The target is a cytoplasmic protein from Bacillota, or possibly one domain of it.

Target sequence: MSNKDIDLVKAKEHSAHNRQSLTTEQVCGCFFCQRIFDSKEIAWSDDDDTAMCPYCGIDAVIGESSGLPITKQFLRSMREYWFTESE

Starting nanobody, numbered sequentially along the chain: QVQLVETGGGLVQPGGSLRLSCTASGFTVNSYFMRWVRQAPGKGLEWLSGISPENGYTTYADSVKGRFTISRDNAKNTLYLQMNSLQPDDTAVYFCAAKSPKSYYRRYSPLAADYWGQGTQVTVSS

Co-folded model of the target and the binder:
Amino acid sequence: MSNKDIDLVKAKEHSAHNRQSLTTEQVCGCFFCQRIFDSKEIAWSDDDDTAMCPYCGIDAVIGESSGLPITKQFLRSMREYWFTESE
Amino acid sequence: QVQLVETGGGLVQPGGSLRLSCTASGFTVNSYFMRWVRQAPGKGLEWLSGISPENGYTTYADSVKGRFTISRDNAKNTLYLQMNSLQPDDTAVYFCAAKSPKSYYRRYSPLAADYWGQGTQVTVSS
């Protein structure tokens, strides 16, 4: 799937309430700091259902279980869409 | 009980350098995601840099990468921002901020933090 064809608005949905989808060991990425890491690096608390990036602390984590490409190029596209506009 | 105090701001000419300090009390800087954020006149908050607890992984905004360096001194419980090649666009109030790795926010925001300092003014002018 080309990065140009992926709906970046829909892709963000995979970064919230994702504890169950990230329970299987998989490659994850943070679309804020653009680091790629193993889902085992996520530090979960009992009452948290949304992953925080272990490197930057932002809840912008997506995993392979989403079907999204976990690549530097895709994470950069997500960062540019969600985080580079001034408000 | 918890306090973050920024120092080191001031007036500097374009191309100059400053080092900001942020001394923490009530918690250890090594145990928190520590961040630098600025607010330019008439603008919103802009996240600049962060350093992770324990391992010290650093992350930078594209606008400051290569010019600014975040660091910490755990013995002094102090966070630093070394700012080089300063330009007029860097004029802002600079804040340090701390976020516990155990606190949760439901917002996609590099500005989410448990504690904030008062800010220190940096002015870059010829």
């Amino acid at each position: 799937m080309s990065n140009k064809d992926i709906d970046l608005v829909k892709a963000k949905e995979h970064s919230a309430h994702n504890r169950q989808s990230l329970t299987t060991e998989q490659v994850c990425g943070c679309f804020f700091c653009q680091r790629i890491f193993d889902s085992k690096e996520i530090a979960w608390s009992d009452d948290d259902d949304t992953a925080m990036c272990p490197y930057c602390g932002i809840d912008a984590v997506i995993g392979e279980s989403s079907g999204l490409p976990i690549t530097k190029q895709f994470l950069r596209s997500m960062r540019e869409y969600w985080f580079t506009e001034s408000e | 009980q918890v306090q973050l105090v920024e120092t080191g701001g001031g007036l500097v000419q374009p191309g100059g350098s400053l080092r900001l300090s942020c001394t923490a009390s009530g918690f250890t800087v090594n145990s928190y995601f520590m961040r630098w954020v600025r607010q330019a006149p008439g603008k919103g908050l802009e996240w600049l840099s962060g350093i992770s607890p324990e391992n010290g992984y650093t992350t930078y905004a594209d606008s400051v990468k290569g010019r600014f360096t975040i660091s910490r001194d755990n013995a002094k419980n102090t966070l630093y921002l070394q700012m080089n090649s300063l330009q007029p666009d860097d004029t802002a109030v600079y804040f340090c901020a701390a976020k516990s790795p155990k606190s949760y926010y439901r917002r996609y925001s590099p500005l989410a933090a448990d504690y904030w300092g008062q800010g220190t003014q940096v002015t870059v002018s010829s």

All structures and binding outcomes here are computed predictions, with no affinity measurements behind them.

The first mutant combines Phe33→Tyr and Arg35→Lys in the nanobody's CDR1 with Tyr57→His in CDR2, and it ranks lower than the starting design. In that design, Phe33 lies against target Pro54, Cys56 and Gly57, binder Arg35 hydrogen-bonds to the backbone of target Cys56, and Tyr57 rests on target Tyr55. The mutant cannot be placed reliably, and no single swap can be blamed. The starting design remains the reference, the best design so far, on which each new mutant is built.

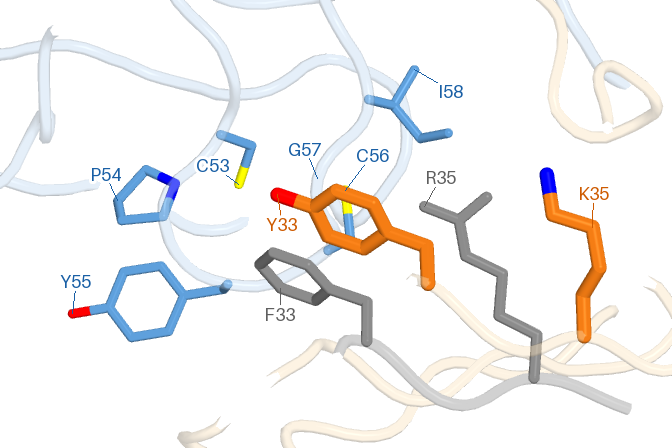
Phe33→Tyr and Arg35→Lys beside target Cys53 to Ile58, with old side chains in gray, new ones in orange and target residues in blue. These views use one predicted model apiece and draw its polar contacts as dashes; the description keeps to bonds found in a majority of the models.

Pro110→Ile, in CDR3, is predicted to weaken binding. The proline sits against target Phe32 and Phe83, while the isoleucine's position is uncertain. Both side chains are nonpolar, so proline's compact ring or its restraint on the backbone may be what suits this aromatic patch.

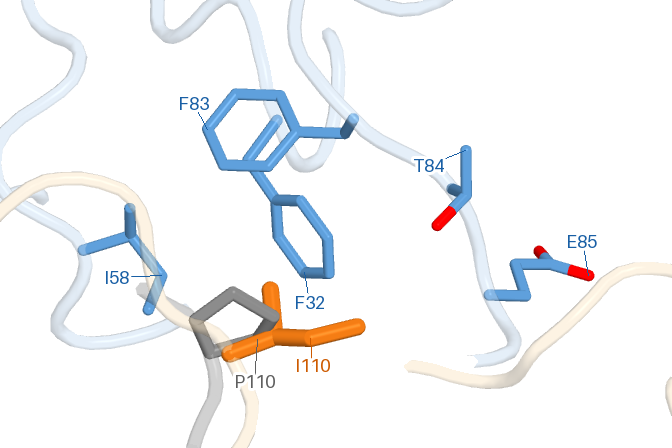
Pro110→Ile with target Phe32, Ile58 and Phe83.

Together, Tyr57→Ile in CDR2 and Pro101→Glu and Arg107→His in CDR3 give a predicted loss. In the reference, Tyr57 leans on target Tyr55, while Pro101 and Arg107 only graze target Met52 and Asp59, respectively. With three swaps and no dependable model of the new complex, the cause stays open.

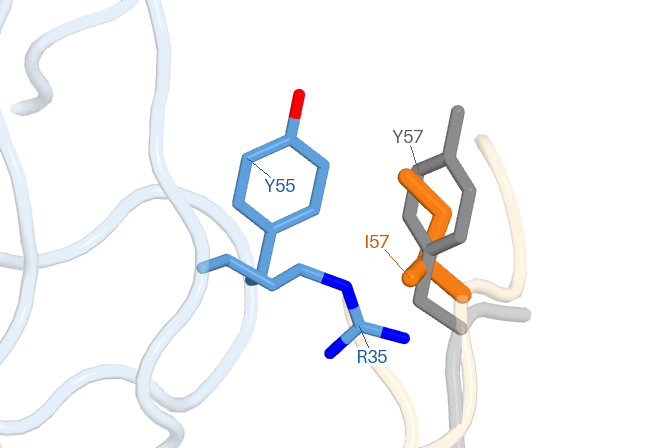
Tyr57→Ile near target Arg35 and Tyr55.

The CDR3 mutant Ser109→Asp underperforms in silico. Serine makes only glancing contact with target Ile58, and the aspartate's contacts are unresolved. A charge near that hydrophobic side chain could be costly, since a carboxylate gives up its surrounding water reluctantly.

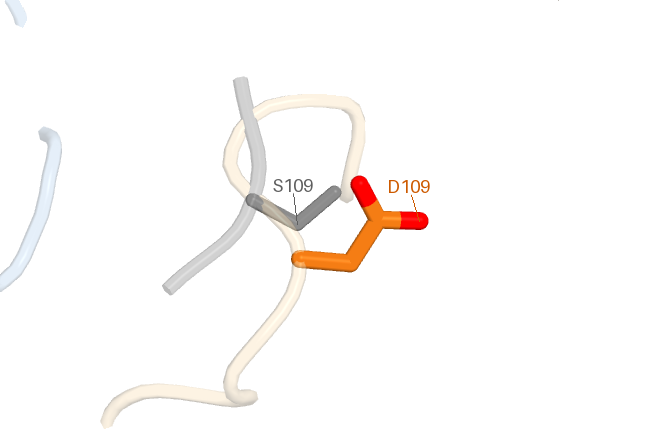
Ser109→Asp laid onto the reference's pose, with no target residue close enough to draw.

In CDR2, Ser52→Ile is expected to reduce affinity. The small serine just reaches target Pro54 and Tyr55. A bulkier, branched side chain may not fit there, although the modelled complex is too uncertain to confirm crowding.

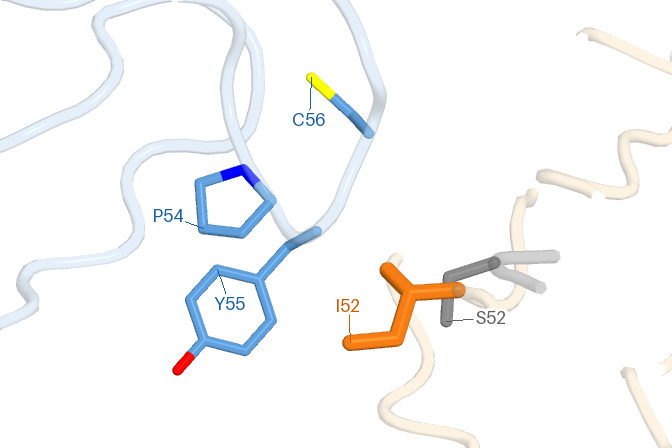
Ser52→Ile beside target Pro54, Tyr55 and Cys56.

Ser52→Thr, at the same site, ranks lower too. Threonine keeps the hydroxyl and adds only a methyl group, yet again no trustworthy arrangement emerges. Loss of the hydroxyl cannot explain both results, which points to size or branching as the difficulty.

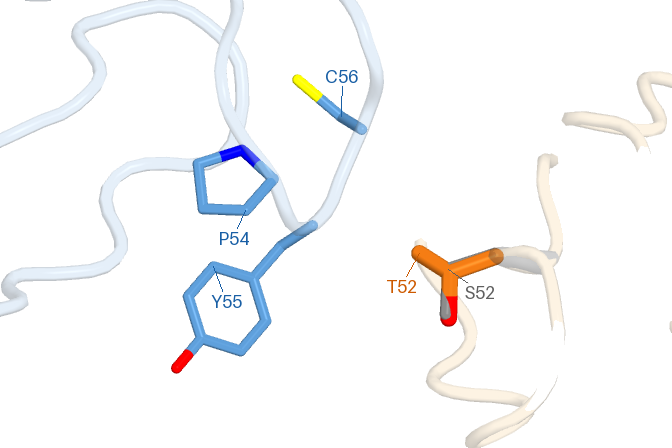
Ser52→Thr laid onto the reference's pose, with target Pro54, Tyr55 and Cys56.

Tyr108→Leu, in CDR3, is predicted to strengthen binding greatly. The tyrosine lies among target Lys12, Ser15, Asp59, Ala60 and Phe83 and hydrogen-bonds to Ser15. Leucine gives up Ser15 but keeps the other neighbours, reaches target Phe31, and forms a hydrogen bond from its own backbone to target Asp59. The smaller aliphatic side chain probably fits better against the two phenylalanines and the alanine, letting the loop settle. A side-chain hydrogen bond can therefore be worth trading for fit. This mutant becomes the reference.

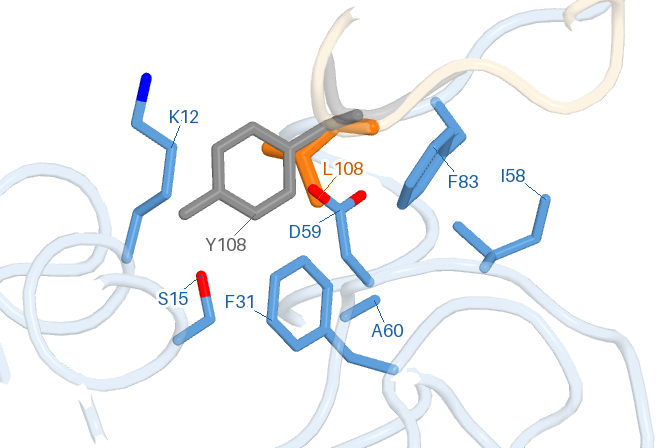
Tyr108→Leu among target Lys12, Ser15, Phe31, Asp59, Ala60 and Phe83.

On this background, Tyr57→Ile alone brings a predicted loss. Isoleucine still meets target Tyr55. Elsewhere, binder Arg106 gains contact with target Ala16 and a salt bridge to target Asp59, and Leu108 reaches target Trp82. These additions do not account for the result. One plausible reading is that a broad aromatic ring partners Tyr55 better than a short, branched chain does.

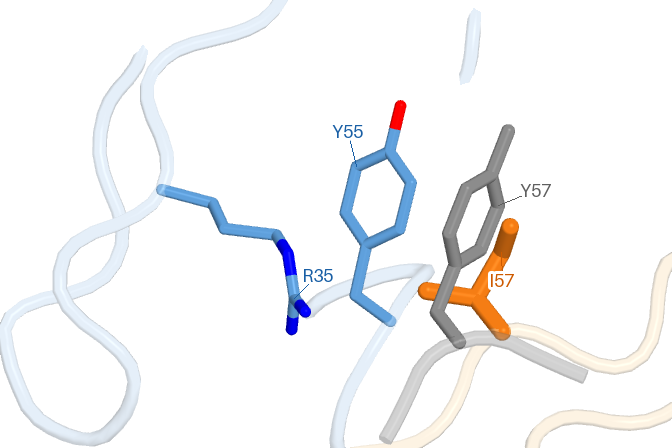
Tyr57→Ile with target Tyr55 and Arg35.

Pro101→Glu leaves predicted binding essentially unchanged. Either residue only brushes target Met52, so this CDR3 position appears to contribute little and to tolerate quite different chemistry. The swap is not carried forward.

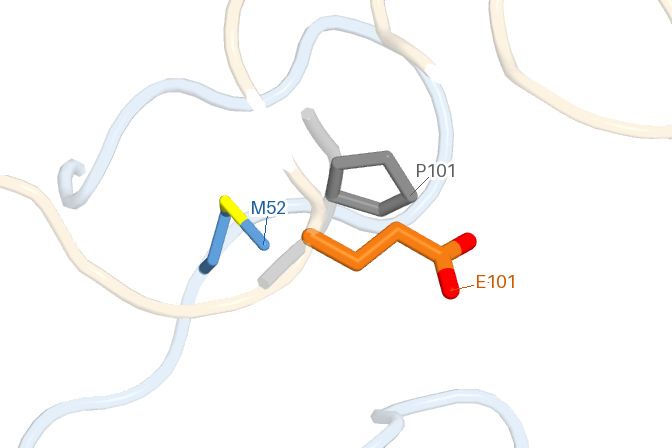
Pro101→Glu next to target Met52.

With Lys99→Trp in CDR3, the design ranks far lower. Lysine scarcely reaches target Met52 and Gly57, whereas tryptophan presses against both. Binder Arg106 also picks up hydrogen bonds to target Ser15 and contact with target Ala16. The contacts alone do not explain the drop; the large ring may strain the base of the loop, or the lysine's charge may matter. More contact need not mean a better design.

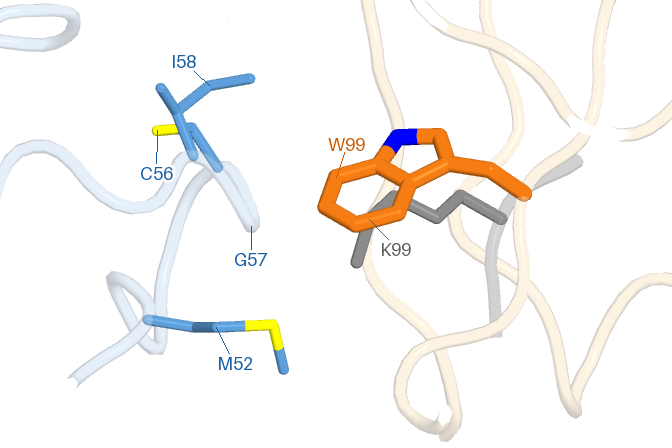
Lys99→Trp near target Met52, Cys56, Gly57 and Ile58.

Pro110→Trp is expected to reduce affinity sharply. Where proline touches both target Phe32 and Phe83, tryptophan retains only Phe32, and the hydrogen bond from binder Thr59 to target Arg35 disappears. Taken with the isoleucine result, this suggests that a larger hydrophobic residue cannot reproduce proline's fit and may shift other parts of the interface.

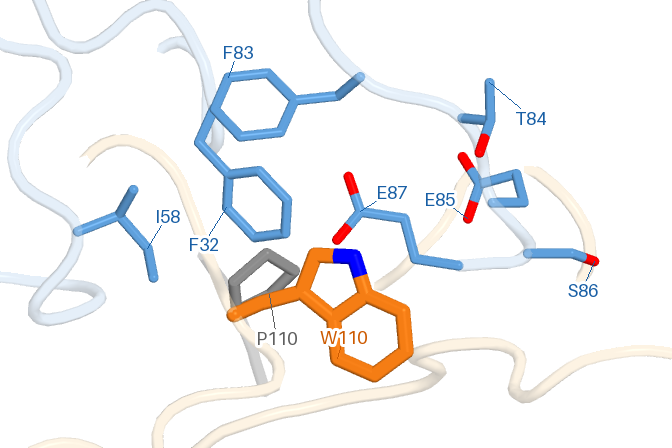
Pro110→Trp with target Phe32, Ile58 and Phe83 to Glu87.

Ser52→Tyr produces a large predicted loss. In the current reference the serine nestles against target Tyr55, while the mutant has no reliably modelled binding arrangement. Isoleucine, threonine and tyrosine all rank below serine, and the simplest shared explanation is a lack of room.

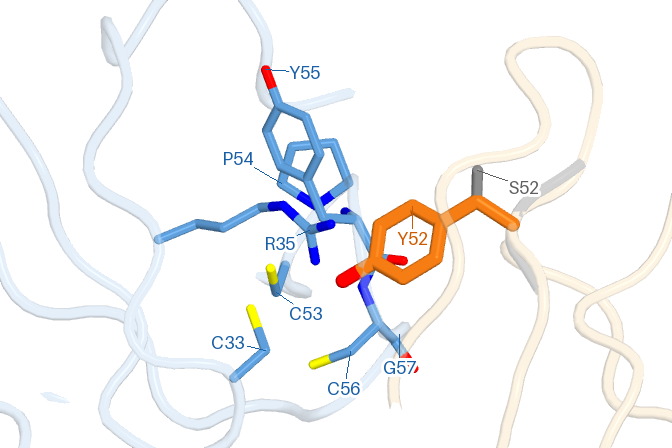
Ser52→Tyr laid onto the reference's pose, with target Cys33, Arg35 and Cys53 to Gly57.

The binder's Arg35→Gln swap underperforms by a wide margin in silico. Arginine donates a hydrogen bond to the backbone of target Cys56, but glutamine finds no lasting partner, probably because it is too short. Binder Lys99 gains a hydrogen bond to the backbone of target Gly57, and binder Arg106 touches target Ala16 while approaching the like charge of target Lys12. The lost bond and this possible repulsion could both contribute.

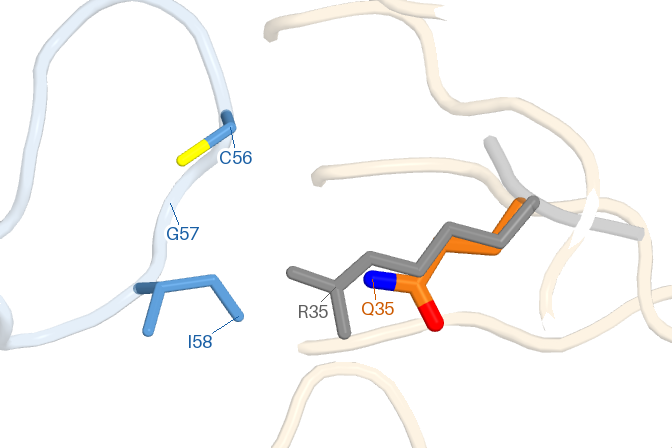
Binder Arg35→Gln beside target Cys56, Gly57 and Ile58.

Leu111→Phe, in CDR3, is expected to enhance affinity. Leucine has no persistent contact with the target, whereas phenylalanine lies against target Glu87, the last residue of the chain shown. The longer, flatter side chain seems to span a gap, adding contact at a previously unused position. This mutant, carrying Leu108 and Phe111, is the new reference.

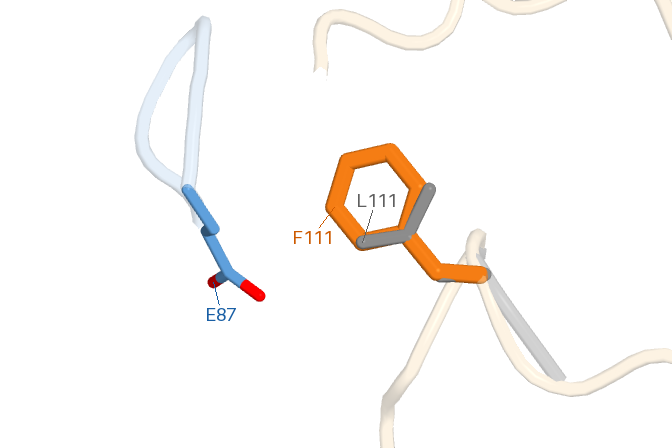
Leu111→Phe next to target Glu87.

The CDR1 mutant Phe33→Trp ranks about level with the reference. Tryptophan keeps the contacts with target Pro54, Cys56 and Gly57 and adds target Tyr55. Meanwhile, binder Ser52 loses touch with Tyr55, and binder Thr59 exchanges its hydrogen bond to target Arg35 for contact with target Cys56. The gains and losses appear to cancel, and the reference stays as it is.

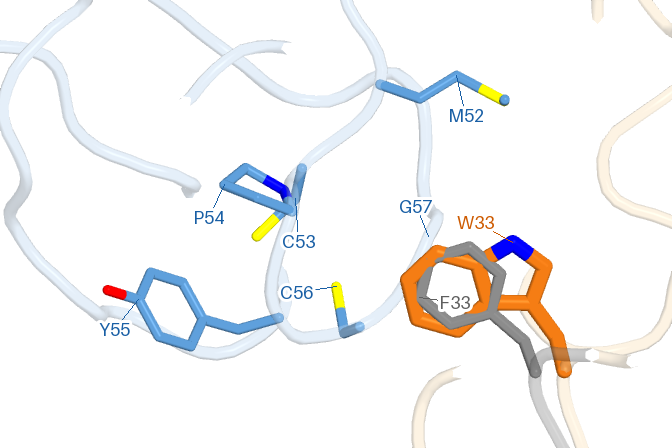
Phe33→Trp along target Met52 to Gly57.

Combining Asn30→Ser and Phe33→Trp in CDR1 with Tyr104→Pro in CDR3 yields a predicted gain. Trp33 now covers target Tyr55, Cys56 and Gly57 but leaves Pro54. Binder Ser52 and Thr59 change partners as in the previous mutant, and Arg107 loses a hydrogen bond to the backbone of target Ser15. Binder positions 30 and 104 have no stable target contact before or after, so the contacts offer no clear explanation. Since Trp33 alone is neutral, the gain presumably involves one or both of the other swaps, perhaps through proline stiffening CDR3, but none can be credited individually. All three enter the reference.

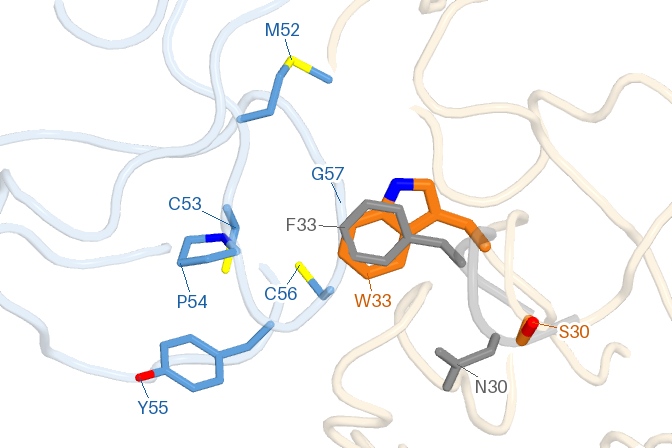
Phe33→Trp and Asn30→Ser, with target Met52 to Gly57.

A mutant with binder Arg35→His, Lys102→Arg and Pro110→Glu is predicted to weaken binding severely. In the reference, Arg35 bonds to the backbone of target Cys56, Pro110 rests on target Phe32, and Lys102 in CDR3 has no regular partner. The new complex is too uncertain to read. Shortening residue 35 and placing a charge beside an aromatic ring are both plausible causes, in line with the single swaps at positions 35 and 110.

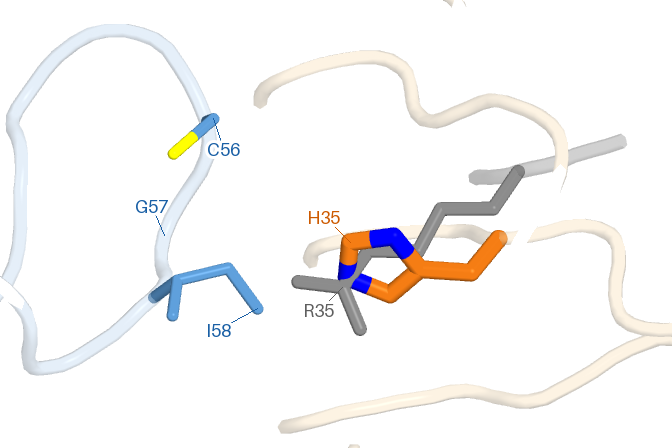
Binder Arg35→His near target Cys56, Gly57 and Ile58.

Binder Arg35→Phe, Tyr105→Asn and Phe111→Tyr together rank far lower. Phenylalanine has no side-chain donor for the bond to target Cys56 and only skims that residue. In CDR3, Asn105 loses the tyrosine's contacts with target Met52 and Asp59, and Tyr111 does not hold target Glu87. Binder Arg107 also loses its hydrogen bonds to target Ser15 and Asp59, along with its salt bridge to Asp59. The damage thus extends to an unchanged residue and cannot be apportioned among the swaps.

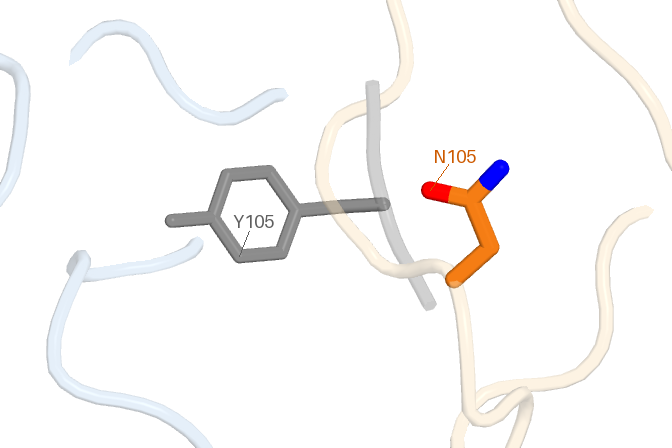
Tyr105→Asn with the reference laid onto the mutant's pose, and no target residue close enough to draw.

The best design overall carries Asn30→Ser, Phe33→Trp, Tyr104→Pro, Tyr108→Leu and Leu111→Phe. It ranks far higher than the starting nanobody, and its interface is modelled with confidence.

Final sequence: QVQLVETGGGLVQPGGSLRLSCTASGFTVSSYWMRWVRQAPGKGLEWLSGISPENGYTTYADSVKGRFTISRDNAKNTLYLQMNSLQPDDTAVYFCAAKSPKSPYRRLSPFAADYWGQGTQVTVSS

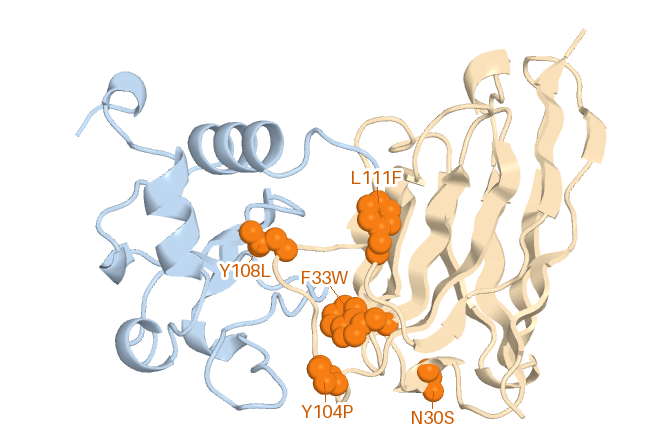
The whole final complex, with the target in pale blue, the binder in pale orange and side chains that differ from the start as orange spheres.

Against this target, the predictions favor a binder that grips the loop from target Met52 to Ala60 while covering the nearby phenylalanines. In CDR3, they prefer leucine to tyrosine at position 108, against target Phe31, Ala60 and Phe83, with a compact proline at 110 on target Phe32 and phenylalanine at 111 reaching target Glu87. Binder Tyr105 lays a ring over target Met52 and Asp59, and Arg107 supplies a positive charge for Asp59 and a hydrogen bond to target Ser15, though neither is varied alone.

In the other loops, the predictions favor arginine at binder position 35 as a long donor to the backbone of target Cys56, phenylalanine or tryptophan at 33, a small serine at 52, and tyrosine at 57 facing target Tyr55. Untested positions add modelled support: binder Trp47 meets target Phe32, Thr59 meets target Cys33 and Cys56, Asp62 forms a salt bridge with target Arg76, and the backbones of Leu45 and Thr58 bond to target Glu87 and Arg35, respectively.

The predictions disfavor enlarging binder Ser52, shortening Arg35, replacing Pro110, exchanging the ring of Tyr57 for isoleucine, or putting tryptophan at position 99, even when such a swap creates new contacts.